Side-chain changes in a nanobody directed at a fungal 5-hydroxyisourate hydrolase

The surface of fungal 5-hydroxyisourate hydrolase covered by this nanobody consists of several β-strands, their adjoining loops and the C-terminal tail. It presents leucines and aromatic rings alongside histidines, an arginine and exposed backbone groups.

Target sequence: MAPAPPARSPITCHVLDSTSGKPAPEMRIRLDRLNTTGFVLQAQGITDKDGRCSTLLPPSTRLEVGIFKITFFTNEWWKNKGVLSFYPFIEIPFEVQSPDDHYHIPCLLSPFSYTTYRGS

Starting nanobody (VHH, 119 residues): EVQLVESGGGLVQPGGSLTLSCAASGFISGILYSAWYRQAPGKKRELVAGIYGDGILLYMDSVKGRFTISRDNAKNSVYLQMNSLRAEDTAVYYCATFYDEDGDTSSVWGQGTLVTVSS

The predicted pose of the binder on its target:
Amino acid sequence: MAPAPPARSPITCHVLDSTSGKPAPEMRIRLDRLNTTGFVLQAQGITDKDGRCSTLLPPSTRLEVGIFKITFFTNEWWKNKGVLSFYPFIEIPFEVQSPDDHYHIPCLLSPFSYTTYRGS
Amino acid sequence: EVQLVESGGGLVQPGGSLTLSCAASGFISGILYSAWYRQAPGKKRELVAGIYGDGILLYMDSVKGRFTISRDNAKNSVYLQMNSLRAEDTAVYYCATFYDEDGDTSSVWGQGTLVTVSS
């Protein structure tokens, strides 16, 4: 008997700190969607002990087609560690073209660079 | 399961050189970033040098100009050339590779190789 899949948002993220090689826990995350007036807040969250945020939107949420933006509040996270960082925060816009898909945004983070890609 | 194996550590005099090697036991697809870290006694583990999948290099300030990271994809290996070694470079050196696994970022770590810089 297979366990039920864990409940998670259709939009998730994962942050790893390349300077320590460990997850980046307790980082604030913000999700916005673009409409005719600009980007509008959809959700907020905080990364867990594994550097993940899987609860931004309720798991039953059906995404709309459109442009979303995920914001990682990296500078405040670095400041709590006593580290200077180049970016005040990191914004990653992406487009939802298939509302039934899951969108995963990994972020490999350093104080002066970041790498992201579309996960699944 | 792929494993990383470091080699090349040892005892060296100040001003000397060492080459550390990090060999993967098999192919790792989706490599995002490989790096050398070090941990001296009583200190937290810190990044020494990194190489991204696109070839961009990252060095901590205290090793710039002295250390060079490189990658040989044919040998599934990452290297750290350490020149002009100083006593403060004494540490256990670890390699790690970060890669995409099933749509998420995973890592694999070596067991470490000791570098001692002492006259």
């Amino acid at each position: 008997m297979a366990p039920a899949p864990p409940a998670r948002s259709p939009i998730t993220c994962h942050v790893l700190d390349s300077t320590s090689g460990k997850p980046a826990p307790e980082m604030r995350i913000r999700l916005d969607r673009l409409n005719t007036t600009g980007f509008v807040l959809q959700a907020q969250g905080i990364t867990d002990k594994d550097g993940r945020c899987s609860t931004l939107l309720p798991p039953s949420t059906r995404l709309e087609v459109g442009i979303f933006k995920i914001t990682f509040f990296t500078n405040e996270w670095w400041k709590n560690k006593g580290v200077l960082s180049f970016y005040p925060f990191i914004e990653i816009p992406f487009e939802v073209q298939s509302p039934d898909d899951h969108y995963h945004i990994p972020c490999l983070l350093s104080p002066f660079s970041y790498t992201t890609y579309r996960g699944s | 399961e792929v494993q990383l194996v470091e080699s090349g550590g040892g005892l060296v005099q100040p001003g000397g050189s060492l080459t550390l090697s990090c060999a993967a036991s098999g192919f790792i697809s989706g490599i995002l970033y490989s790096a050398w870290y070090r941990q001296a006694p009583g200190k937290k583990r810190e990044l020494v040098a990194g190489i991204y999948g696109d070839g961009i290099l990252l060095y901590m300030d205290s090793v710039k100009g002295r250390f060079t990271i490189s990658r040989d994809n044919a040998k599934n290996s990452v290297y750290l050339q350490m020149n002009s070694l100083r006593a403060e470079d004494t540490a256990v050196y670890y390699c790690a590779t970060f890669y995409d696994e099933d749509g998420d970022t995973s890592s694999v770590w070596g067991q470490g190789t000791l570098v001692t810089v002492s006259s």

All structures and outcomes here are computed predictions, with no assay behind them. Each design is made from, and compared with, the parent sequence, meaning the best one so far. Residues are numbered sequentially along each chain, not by an antibody scheme, and every change is in the binder.

1. L32W enlarges a CDR1 leucine that rests against target Y117. The sequence containing L32W is predicted to bind much more loosely than the parent sequence. No reliable pose emerges, so it is only an inference that the indole is too large for this position.

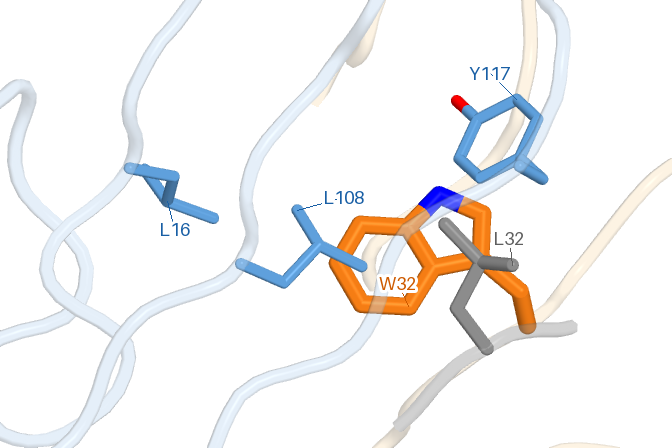
L32W beside target L16, L108 and Y117, with the old side chain in gray, the new one in orange and target residues in blue. Throughout, dashed lines are the polar contacts of just the one model drawn; the text counts only contacts that most of the models share.

2. F98L replaces a CDR3 phenylalanine lying against target L16 and G21. With this change, predicted affinity falls. The new contacts are uncertain, but leucine, though still hydrophobic, may cover less of this patch than the ring does.

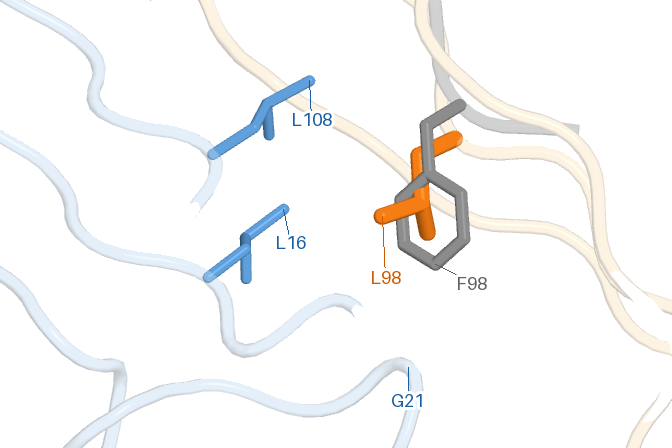
F98L with target L16, G21 and L108.

3. D104L removes a CDR3 aspartate that touches and hydrogen-bonds to target H14 and H104 and forms a salt bridge with target R52. In this mutant, modelled binding is greatly diminished. The complex cannot be placed with confidence, but a leucine side chain can supply neither the hydrogen bonds nor the charge, which probably explains the loss.

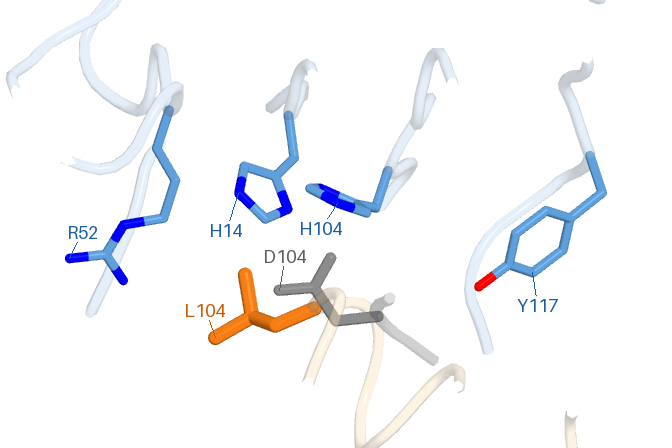
D104L with target H14, R52, H104 and Y117.

4. G103D adds a side chain to a CDR3 glycine whose backbone hydrogen-bonds to that of target S120, the last residue of the chain. The prediction places G103D below the parent sequence. Its pose is unresolved; the loop may need the small size or conformational freedom of glycine.

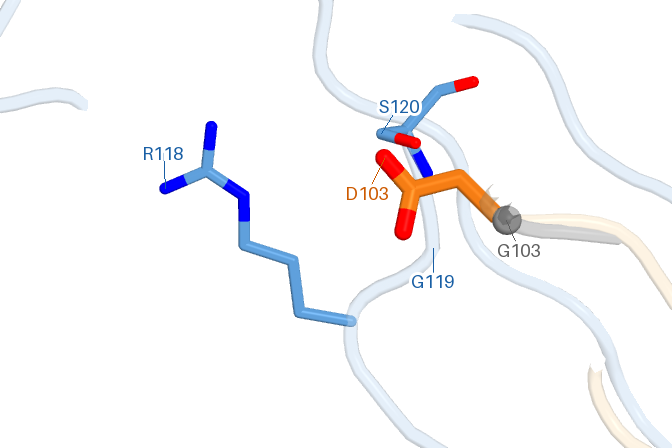
G103D laid onto the parent's pose, with target R118, G119 and S120.

5. D104N substitutes an amide for the carboxylate that engages target H14, H104 and R52. For this variant, computed affinity falls sharply. There is no dependable structure to inspect, but asparagine keeps nearly the shape of aspartate, which points to the negative charge as the missing feature.

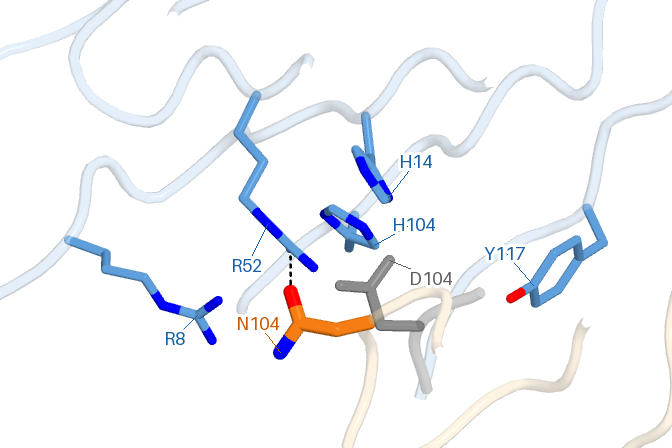
D104N with target R8, H14, R52, H104 and Y117.

6. Y33M exchanges a CDR1 tyrosine, in contact with target S18 and L108, for a flexible methionine. Binding is expected to increase, and Y33M enters the parent sequence. M33 keeps the contact with S18 but not with L108, and binder R45 no longer lies close to the like charge of target K22. Relief of that repulsion, or an easier fit for the slimmer side chain, may account for the gain.

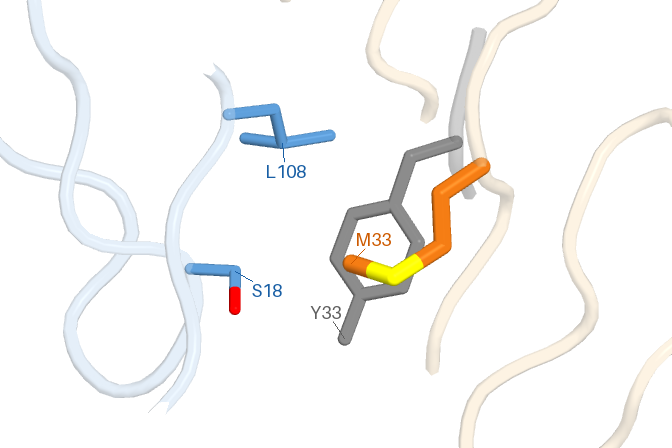
Y33M with target S18 and L108.

7. L32Y puts a phenol ring in place of the leucine adjoining target Y117. The sequence containing it is predicted to bind far more loosely than the parent sequence. Although its pose is uncertain, the resemblance to L32W suggests that large aromatic groups fit poorly here.

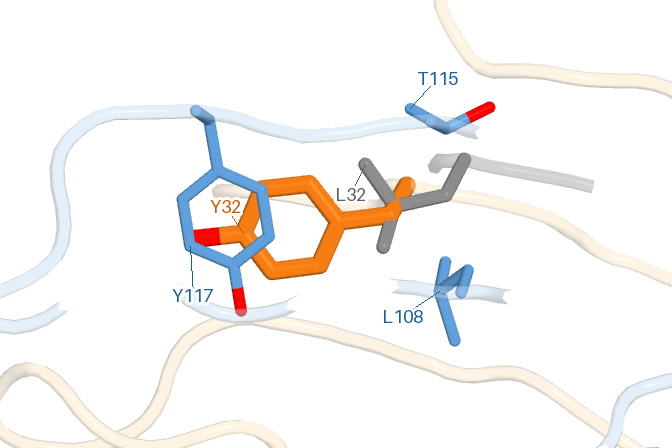
L32Y with target L108, T115 and Y117.

8. D104Q alters the aspartate held by target H14, H104 and R52, which in this parent also makes a backbone hydrogen bond to target Y117. When the binder is modified in this way, its predicted affinity drops steeply. No trustworthy arrangement is obtained. Glutamine is both neutral and longer, so it presumably matches neither the charge nor the spacing of the site.

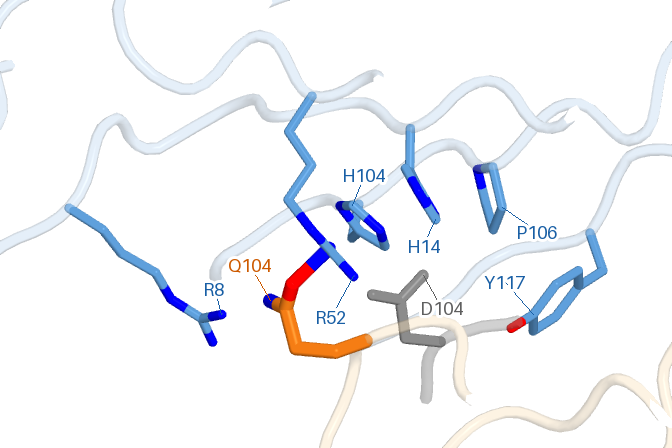
D104Q with target residues including H14, R52, H104 and Y117.

9. F98T shortens the phenylalanine that now contacts target L16, G21 and L108. Modelled binding of the mutant is diminished. T98 reaches only L16, and binder D104 no longer packs against target H14. As with F98L, a smaller side chain seems unable to span the patch.

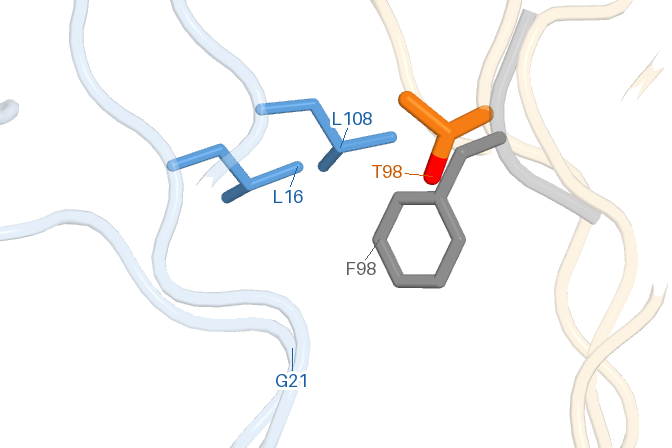
F98T with target L16, G21 and L108.

10. G103D is made on the Y33M background, where the glycine still pairs with the backbone of target S120. The calculation ranks it far below the parent sequence. It yields no convincing pose, and aspartate may disturb the close approach of CDR3 to the target's tail.

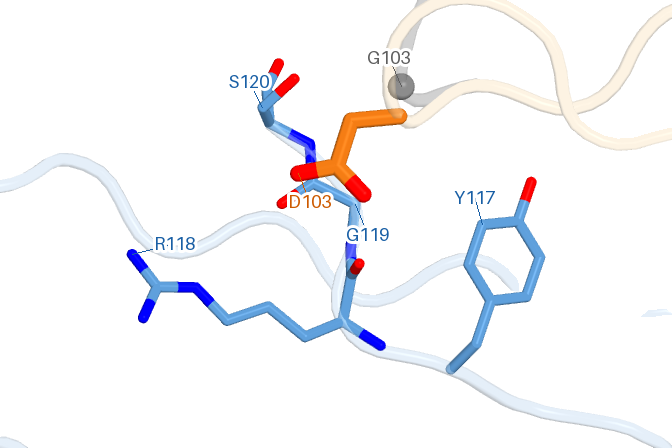
G103D superimposed on the parent's pose, with target Y117 through S120.

11. L58W enlarges a CDR2 leucine that touches F112 in a target loop. Predicted affinity rises relative to the parent sequence, which now becomes Y33M/L58W. W58 has the same partner, F112, so the benefit probably comes from the broader surface that an indole offers to a phenyl ring.

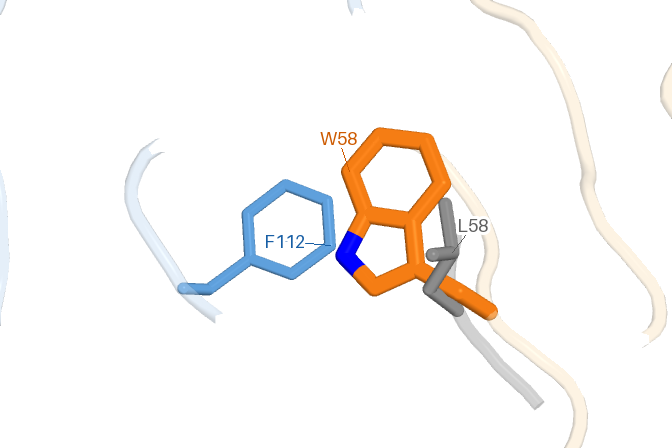
L58W with target F112.

12. D104N is made in Y33M/L58W, where the aspartate retains its bonds to target H14, H104 and R52. Binding is expected to decrease greatly. The binder again lacks a well-defined placement, and the gains in CDR1 and CDR2 apparently cannot make up for the lost carboxylate.

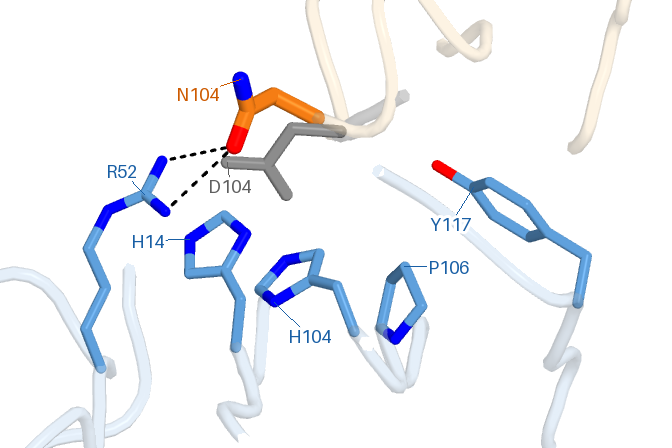
D104N with target H14, R52, H104, P106 and Y117.

13. D100V replaces a CDR3 aspartate that both touches and hydrogen-bonds to target Y117. The sequence containing D100V is predicted to bind more tightly, and the parent sequence becomes Y33M/L58W/D100V. Valine loses the hydrogen bond but stays against the tyrosine. A plausible reading is that the bond did not repay the cost of stripping water from a charged group, whereas a nonpolar side chain sits comfortably beside the ring.

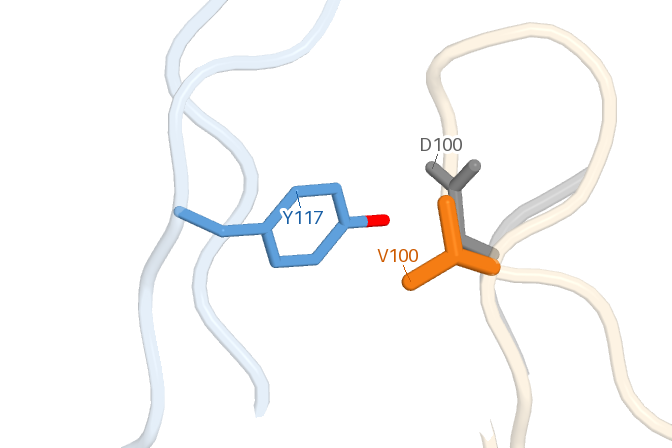
D100V with target Y117.

14. T105A trims a CDR3 threonine that contacts target L16 and hydrogen-bonds to target Y117 through both backbone and side chain. With this change, computed affinity falls a long way. The resulting contacts cannot be assigned, but alanine lacks the hydroxyl and the branch methyl group, and so probably gives up a hydrogen bond and some packing together.

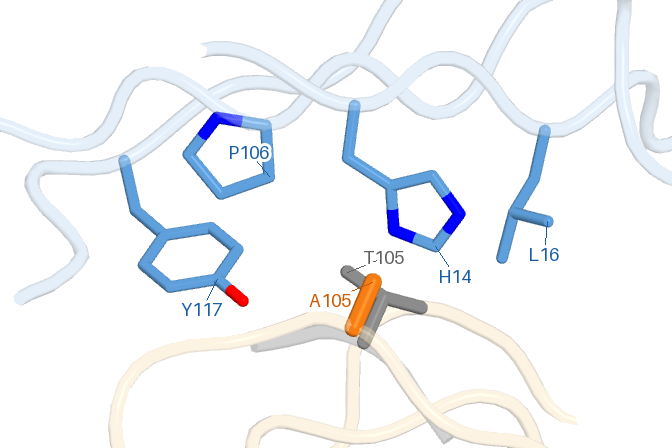
T105A with target H14, L16, P106 and Y117.

15. L32Q introduces a polar amide where leucine now touches both L108 and Y117 of the target. The mutant shows diminished binding in the prediction. Q32 still meets Y117 but loses L108. Taken with the two aromatic variants, this suggests that the position needs both moderate size and nonpolar character.

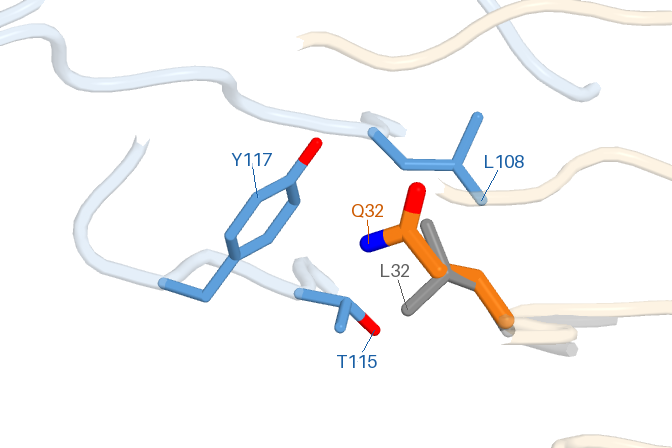
L32Q with target L108, T115 and Y117.

16. G103I places a β-branched hydrophobic residue at the glycine bonded to the backbone of target S120. The prediction puts it far below the parent sequence. That bond disappears, and I103 instead touches target R8 and H102 and makes a backbone hydrogen bond to target H104. Binder D104 meanwhile loses its hydrogen bond and packing with that same histidine, so the new contacts appear to come at the price of a displaced loop.

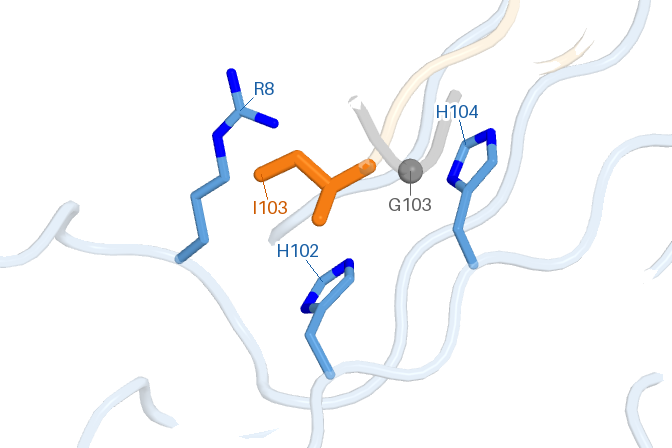
G103I with the parent binder laid onto the new pose, showing target R8, H102 and H104.

17. G103D is made in Y33M/L58W/D100V, whose glycine keeps the backbone pairing with target S120. For this variant, predicted affinity falls far. D103 lies against target G119 and S120 and hydrogen-bonds to S120, but the backbone-to-backbone bond is gone, and framework L47 of the binder no longer packs against target T19. The new bond seems a poor substitute for the geometry that glycine allows.

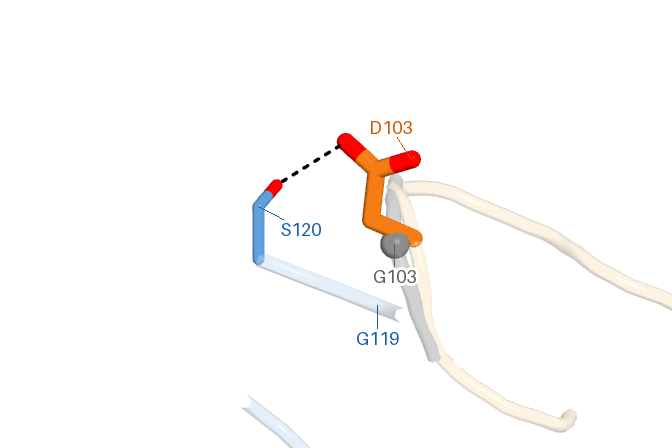
G103D with target G119 and S120.

18. T105W puts the largest side chain in place of the threonine that links target L16 and Y117. Binding is expected to decrease greatly relative to the parent sequence. W105 contacts target H14, V15, L16 and P23, hydrogen-bonds to the H14 backbone and keeps its own backbone bond to Y117, while binder Y37 gains a contact with target G21. However, the side-chain bond to Y117 is lost, and binder F98 parts from target L108. The added contacts would not suggest this outcome; the missing hydroxyl, a loss shared with T105A, is a likely contributor.

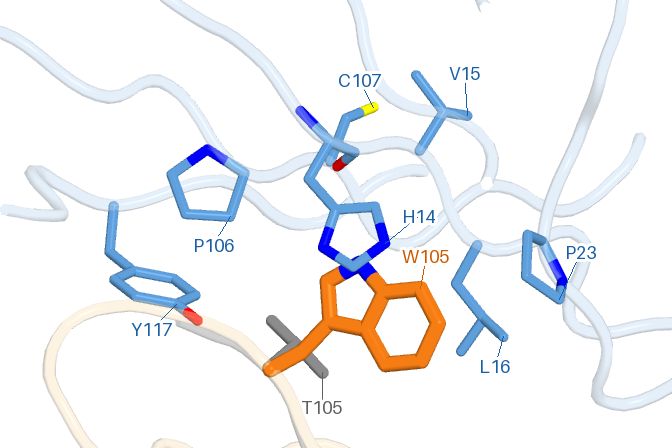
T105W with target residues including H14, V15, L16, P23 and Y117.

The best design of the series is Y33M/L58W/D100V. It is predicted to bind far better than the starting nanobody, and its interface is modelled with confidence.

Final sequence: EVQLVESGGGLVQPGGSLTLSCAASGFISGILMSAWYRQAPGKKRELVAGIYGDGILWYMDSVKGRFTISRDNAKNSVYLQMNSLRAEDTAVYYCATFYVEDGDTSSVWGQGTLVTVSS

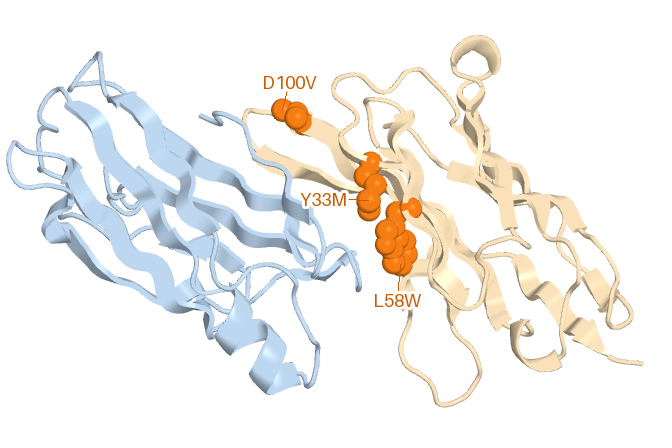
The whole final complex, with the target in pale blue, the binder in pale orange and the side chains of Y33M/L58W/D100V as orange spheres.

The predictions favor a binder that keeps three consecutive CDR3 residues intact. Glycine at 103 pairs with the backbone of target S120, aspartate at 104 meets target H14, H104 and R52, and threonine at 105 joins target L16 to Y117. Further contacts come from binder Y37, R45, L47 and W109 along target S18 to G21, and from binder Y52 to target S113, although these positions are not varied and their preferences remain unknown.

Around this polar core, the predictions favor nonpolar side chains sized to each patch: leucine at 32 against target L108 and Y117, methionine at 33 beside target S18, tryptophan at 58 on target F112, phenylalanine at 98 across target G21 and L108, and valine in preference to aspartate at 100 beside target Y117. They disfavor large aromatics or a polar amide at 32, smaller residues at 98, an added side chain at 103, a neutral residue at 104, and either trimming or greatly enlarging the threonine at 105, even when the replacement touches more of the target.